# Design review of a nanobody against a Desulfosporosinus B12-binding domain protein

The target was a B12-binding domain-containing protein from Desulfosporosinus, or possibly one domain of it. The site was a helical surface mixing hydrophobic and charged side chains.

Target sequence: MSNYYEEISQNVITGQLDRVTQLTQQAIDAGNDPVEIINQGLILGMSVVGARFKSGQMFVPEVLMSARSMTAGMDMVKPLILSEDIPS

Starting nanobody (VHH): QVQLVESGGGLVQAEGSLRLSCLVSGDVGNILLIGWYRQAPGKQREFVARIVLLDIIDYADSVRGRFTISKDNSKKTLYLQMGSLQPEDTAVYYCRLDSRGEYWGQGTQVTVSS

Folding the sequences together gives this model.
Amino acid sequence: MSNYYEEISQNVITGQLDRVTQLTQQAIDAGNDPVEIINQGLILGMSVVGARFKSGQMFVPEVLMSARSMTAGMDMVKPLILSEDIPS
Amino acid sequence: QVQLVESGGGLVQAEGSLRLSCLVSGDVGNILLIGWYRQAPGKQREFVARIVLLDIIDYADSVRGRFTISKDNSKKTLYLQMGSLQPEDTAVYYCRLDSRGEYWGQGTQVTVSS
Repeated sequence: MSNYYEEISQNVITGQLDRVTQLTQQAIDAGNDPVEIINQGLILGMSVVGARFKSGQMFVPEVLMSARSMTAGMDMVKPLILSEDIPS
Repeated sequence: QVQLVESGGGLVQAEGSLRLSCLVSGDVGNILLIGWYRQAPGKQREFVARIVLLDIIDYADSVRGRFTISKDNSKKTLYLQMGSLQPEDTAVYYCRLDSRGEYWGQGTQVTVSS
């Protein structure tokens, strides 16, 4: 149940851009809801990063790598939401 | 293509105030960091103030309490309100934006005279 979302979140936190895109594609291919991939995987991971930045446990270079990893995943998922709105 | 255009720099006397603007144009995508950096002659560029992950505001210790960063999303503009200016604030101020890539403006000169 939590394999894709939890793994995406953890790899966003650690700034593993290639793993985030790989896991995001796997989640898409497995038929997971794009909105859930975003909210439960990508954004949830960044909420942890934001808290660590506020507390001084992460610094800007690491935060940006996490944020770029999240954004790479978001760019893969957003078109799926928009294209489903367009065909109607 | 993303463009950042700073304005509002100039000559101001010590203890004075100045407001910088940075107009953002082009398709930026999701903004991860937007902020102000500065470079004095012969010095390395240094962080001044930034907004991280939408709403986390961060200031360099040297400007905390004197400068205020803000943005107006409807105008696609980032601001830096600078108060209690001192000669050591003299620098070229750059707008920085991180989204799909890292983008910089060409800078605006701020000169604080005594």

Numbering is sequential along each chain and follows no antibody scheme. At the start, the binder's CDR1 lay against target L64, A67 and R68, CDR2 covered a patch around target M46, F53 and V63, and CDR3 reached target R68. All structures and binding outcomes here were computed, and none was measured.

1. The first mutant was I56L, at a CDR2 isoleucine that rested on target G50, F53 and K54. The predicted outcome was a loss of affinity, so the starting design remained the running best. The mutant had no reliable pose. Since leucine is similar in size and hydrophobicity, side-chain shape probably mattered.

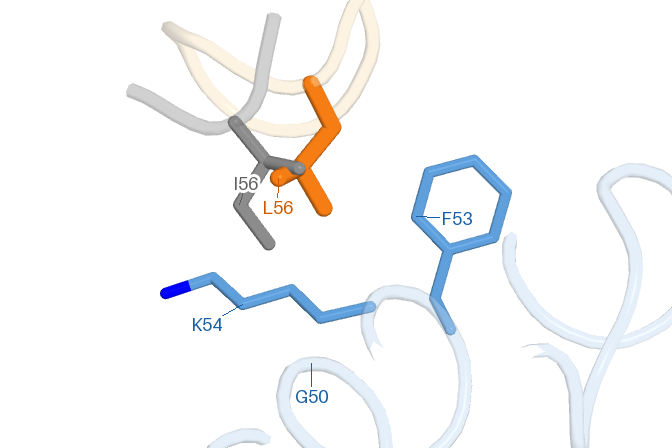
I56L near target G50, F53 and K54, with the old side chain gray, the new one orange and target residues blue. These views use one predicted model apiece and draw its polar contacts as dashes; a bond that most other predictions lack is treated as absent in the text.

2. L54M changed a CDR2 leucine with no steady target contact. With this swap, the binder was expected to bind more tightly, and it became the running best. The pose shifted, but M54 also lacked a steady partner, leaving the gain unexplained.

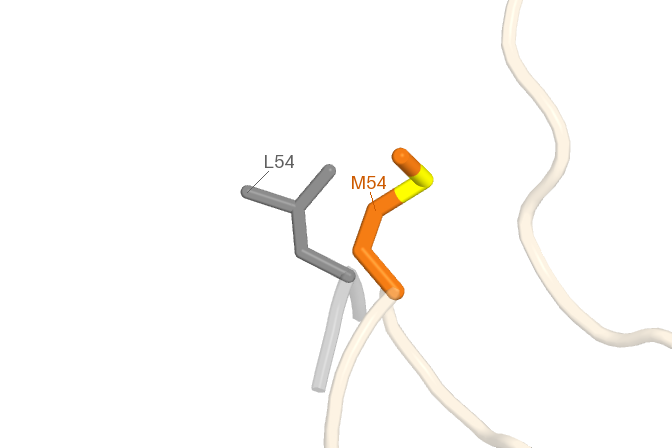
L54M, with no target residue close enough to draw.

3. L32Y+L53I replaced two leucines, the first lying against target A67 and R68, the second against target M46 and V63. Predicted affinity fell far below that of the running best. No dependable pose emerged. Tyrosine's bulk or isoleucine's branching near the backbone may have crowded the helical surface.

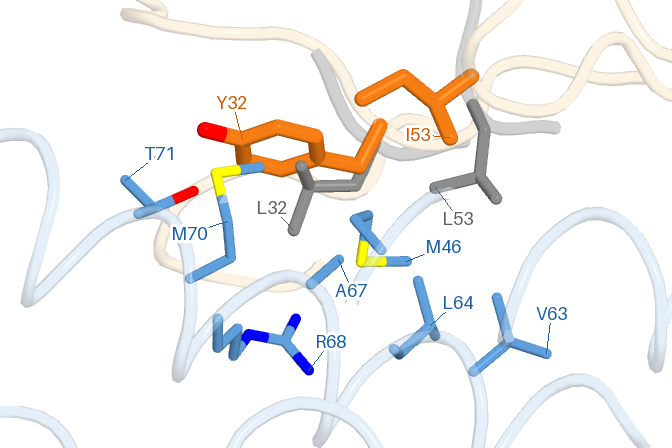
L32Y+L53I laid onto the earlier pose, near target M46, V63, A67 and R68.

4. I56V+D58L altered the isoleucine on target G50, F53 and K54 and an aspartate that grazed target F53. The main finding was that the pair greatly weakened the modelled interaction. The binder could not be placed confidently. Valine may have underfilled the space at 56, although neither swap was tested alone.

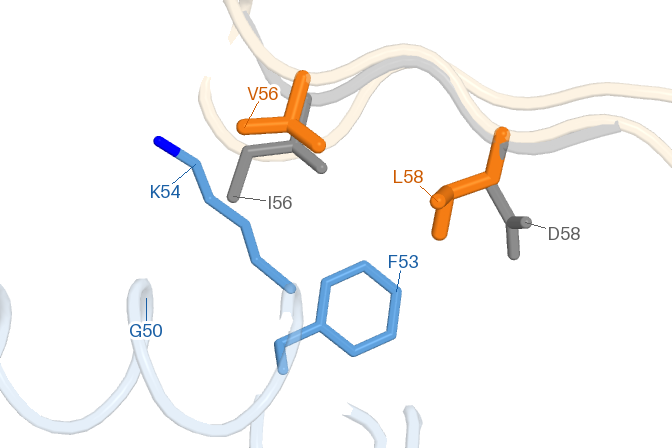
I56V+D58L laid onto the earlier pose, beside target G50, F53 and K54.

5. D98E lengthened a CDR3 aspartate that touched target L64 and formed a salt bridge with target R68. In the prediction, this mutant seemed to bind less strongly than the running best. E98 kept the bridge in a shifted pose. Binder N30 gained hydrogen bonds to target D75 and K78, binder V52 moved from target F53 to L64, and binder L53 left target V63. The rearranged packing may have cost more than the new bonds supplied.

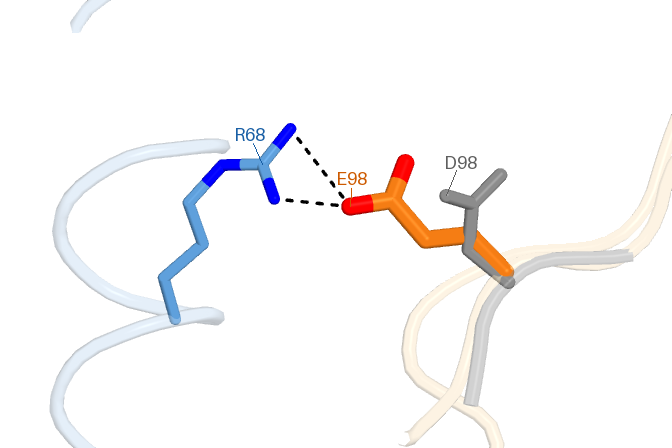
D98E beside target R68, with the old binder laid onto the new pose.

6. D98W put a large aromatic in place of the same aspartate, beside target L64 and R68. Compared with the running best, it produced looser predicted binding. The binder adopted a different pose, with W98 against target M74. That hydrophobic contact apparently did not make up for those surrendered.

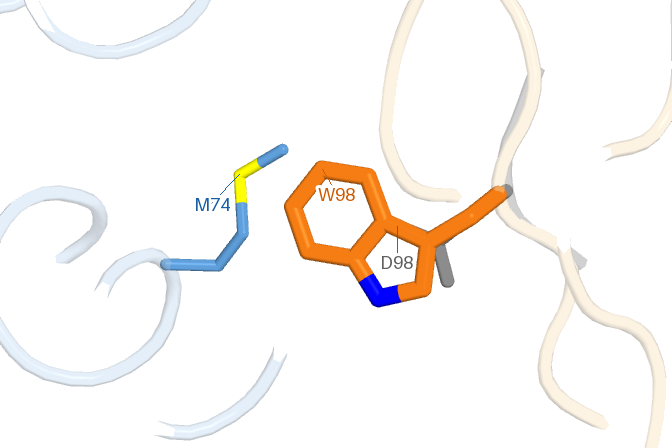
D98W beside target M74, with the old binder laid onto the new pose.

7. L53I+I56L changed the branching of two CDR2 residues, one on target M46 and V63, the other on target G50, F53 and K54. The prediction was a large loss of affinity. No trustworthy pose was found. I56L alone had cost less, on the starting design, suggesting that L53I added to the damage.

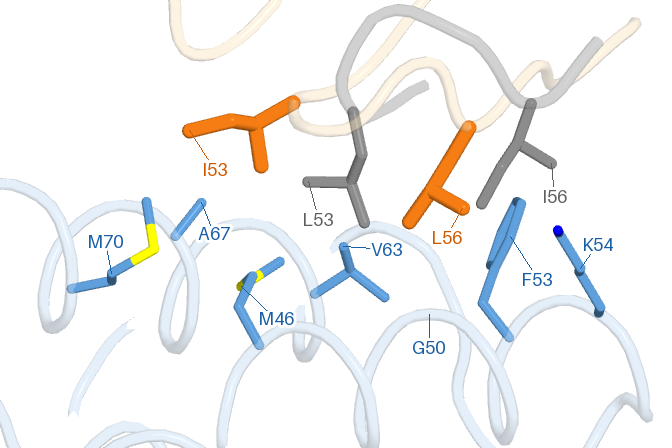
L53I+I56L among target M46, G50, F53, K54 and V63.

8. L32D+G101Y replaced the leucine on target A67 and R68 and a CDR3 glycine that skimmed target R68. With both swaps, the binder was expected to bind far less tightly. Its placement was uncertain. Burying a charge at 32 could have been costly despite the nearby arginine, as could replacing a flexible glycine with a ring.

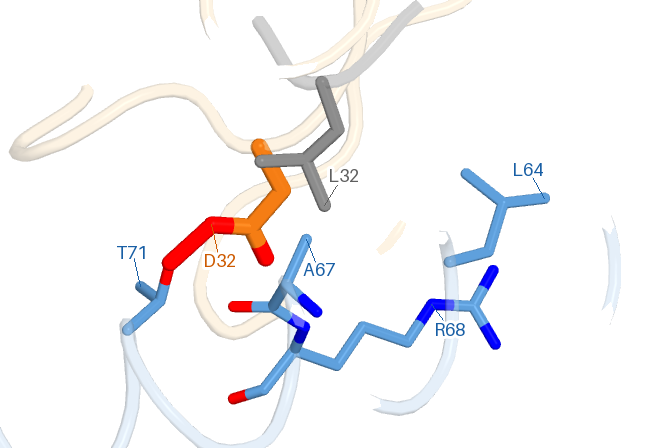
L32D near target L64, A67, R68 and T71.

9. R50V+I56L removed an arginine in light contact with target V60 and again changed the isoleucine on target G50, F53 and K54. Computed affinity decreased sharply relative to the running best. Without a reliable pose, the contacts offered no explanation, though the milder result for I56L alone hinted that R50V also hurt.

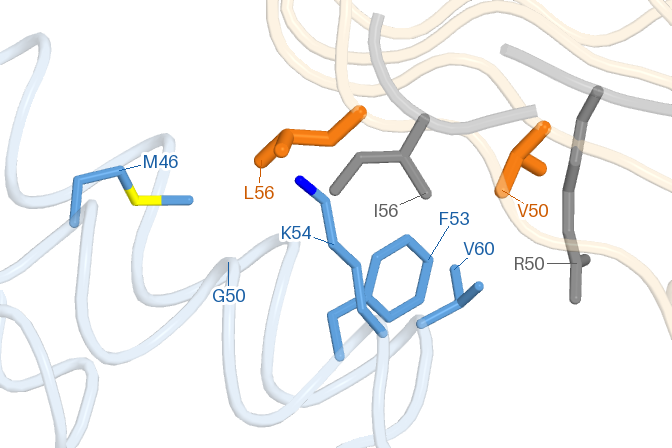
R50V+I56L with target M46, G50, F53, K54 and V60.

10. D58I+R100Y replaced two charged residues that only brushed target F53 and R68, respectively. The point to note was a much weaker predicted interaction. The mutant had no convincing pose. Either charge may have mattered more than its slight contact implied.

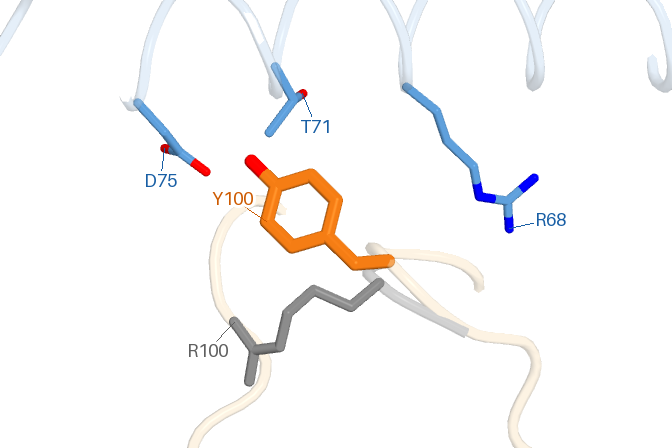
R100Y laid onto the earlier pose, near target R68, T71 and D75.

11. I57E introduced an acid at a CDR2 position without a steady target partner. The modelled mutant appeared to bind less strongly than the running best. E57 found no steady partner either, so the contacts did not explain the loss.

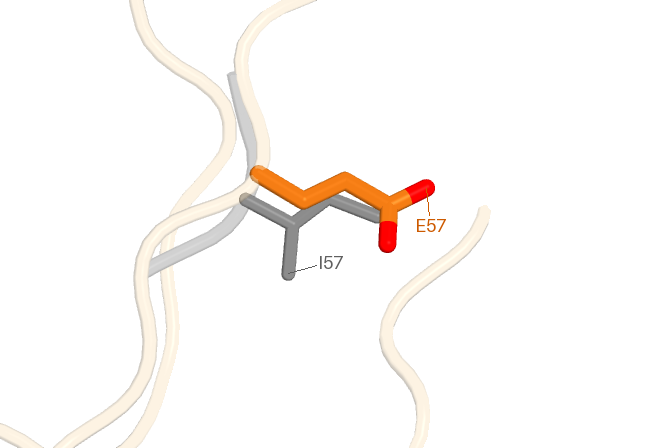
I57E, with no target residue within drawing distance.

12. N30I replaced a CDR1 asparagine that lightly touched target T71. It gave looser computed binding than the running best, which still carried only L54M. No pose could be assigned confidently. The position may have needed a polar side chain, given its hydrogen bonds in mutant 5.

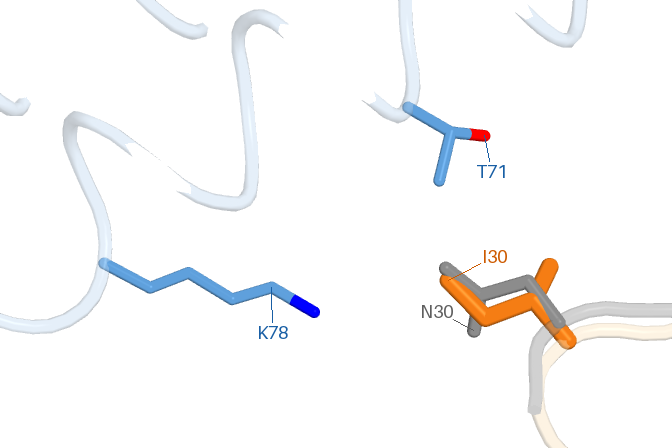
N30I near target T71 and K78.

13. L32M+V52I changed the leucine on target A67 and R68 and a CDR2 valine on target F53. The predicted outcome was a gain of affinity, and both swaps were carried forward. In a shifted pose, M32 kept the leucine's partners, while I52 settled against target V63 and L64. Binder N30 gained contact with target M74 and hydrogen bonds to target D75 and K78. Binder L53 lost target V63, and binder D98 lost both target L64 and the bridge to target R68. Flexible methionine and larger isoleucine may together have seated the loops better.

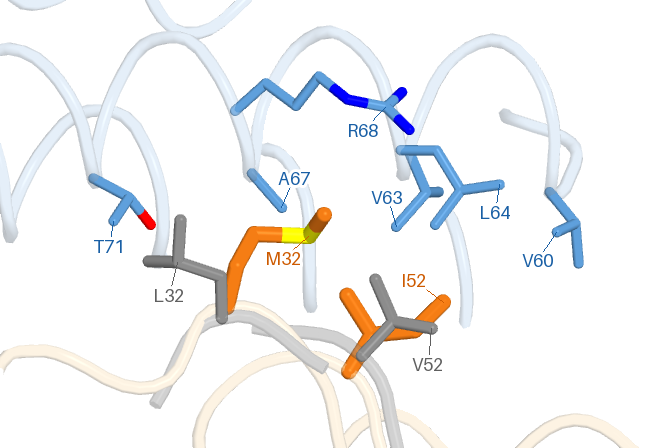
L32M+V52I near target V63, L64, A67 and R68, with the old binder laid onto the new pose.

14. L53A trimmed a leucine that by then lay against target M46, A67 and M70. With alanine there, the binder was expected to bind more tightly, and the swap was kept. A53 only grazed those residues, but binder N30 gained packing against target T71 and K78, and binder M54 reached target I43. Removing bulk probably let neighbouring residues approach the target.

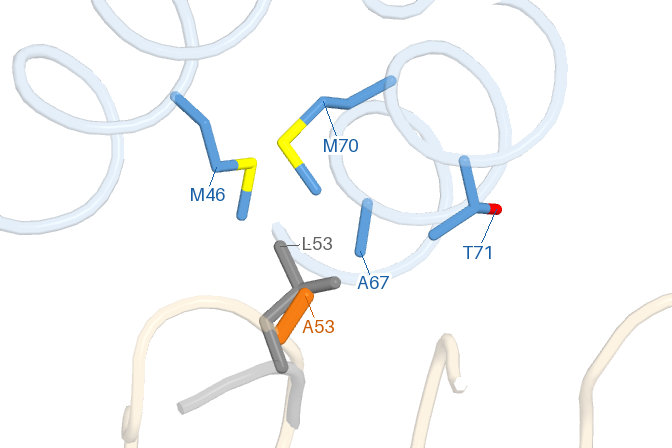
L53A beside target M46, A67, M70 and T71.

15. I57E+D98E changed an isoleucine that now brushed target F53 and an aspartate that no longer had a steady target contact. Predicted affinity increased, making this the running best. E57 still only brushed target F53, and E98 had no steady partner. Binder M54 moved from target I43 to M70, and binder D58 lost contact with target V60. Each swap had lost on its own earlier, so the newer background or their pairing presumably mattered. Their own contacts did not explain the gain.

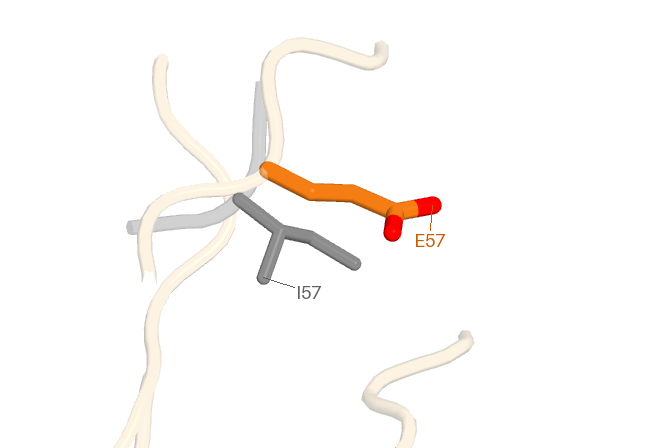
I57E, with no target residue near enough to show.

16. R100V replaced a CDR3 arginine that now lay against target D75 and formed a salt bridge with it. The key result was that the swap greatly weakened the predicted interaction. V100 scarcely reached target D75, binder A53 lost target M46, and binder M54 moved from target M70 back to I43. Losing the charge pair was the likeliest cause.

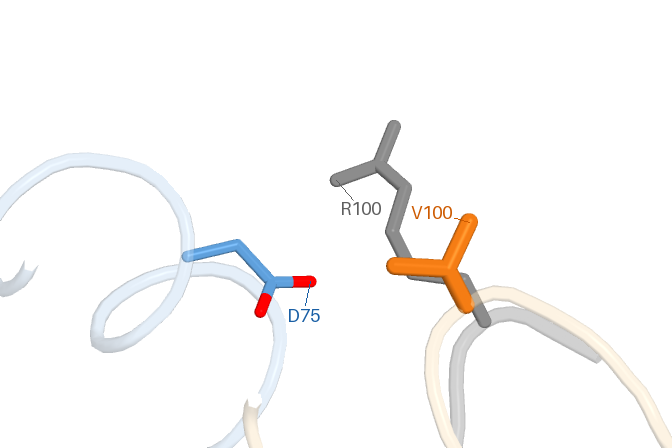
R100V beside target D75.

The overall best was mutant 15, carrying L32M+V52I+L53A+L54M+I57E+D98E. It was predicted to bind far better than the start, with a confidently modelled interface.

Final sequence: QVQLVESGGGLVQAEGSLRLSCLVSGDVGNIMLIGWYRQAPGKQREFVARIIAMDIEDYADSVRGRFTISKDNSKKTLYLQMGSLQPEDTAVYYCRLESRGEYWGQGTQVTVSS

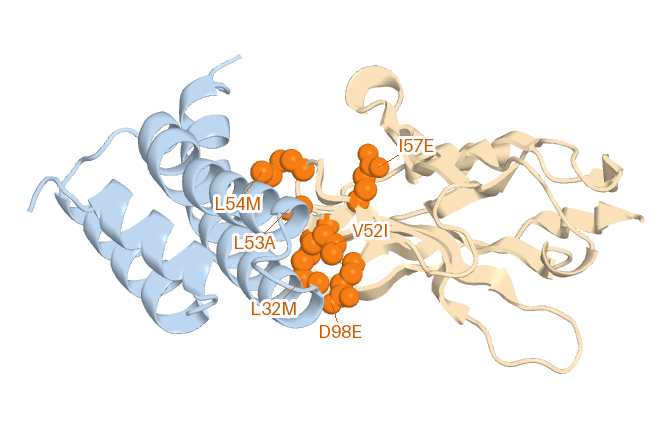
The final complex, with the target pale blue, the binder pale orange and side chains that differ from the start as orange spheres.

The predictions favored a hydrophobic interface with a polar edge. Its core was binder I56 against target V49, G50, F53 and V63, binder I52 against target V63 and L64, and binder M32 against target A67 and R68. Alongside, a small alanine at binder position 53 met target M46, and a flexible methionine at 54 covered target M46 and M70. The edge favored a hydrogen-bonding residue at 30, facing target D75 and K78, and a long, positive side chain at 100, paired with target D75.

The predictions disfavored leucine at binder position 56, isoleucine at 30, tryptophan at 98 and valine at 100. Tyrosine or aspartate at 32, isoleucine at 53 and hydrophobic residues at 58 also fared badly, though only paired swaps tested them. Glutamates at 57 and 98 lost separately but won together later, so a rejected swap could merit another test once the pose had moved.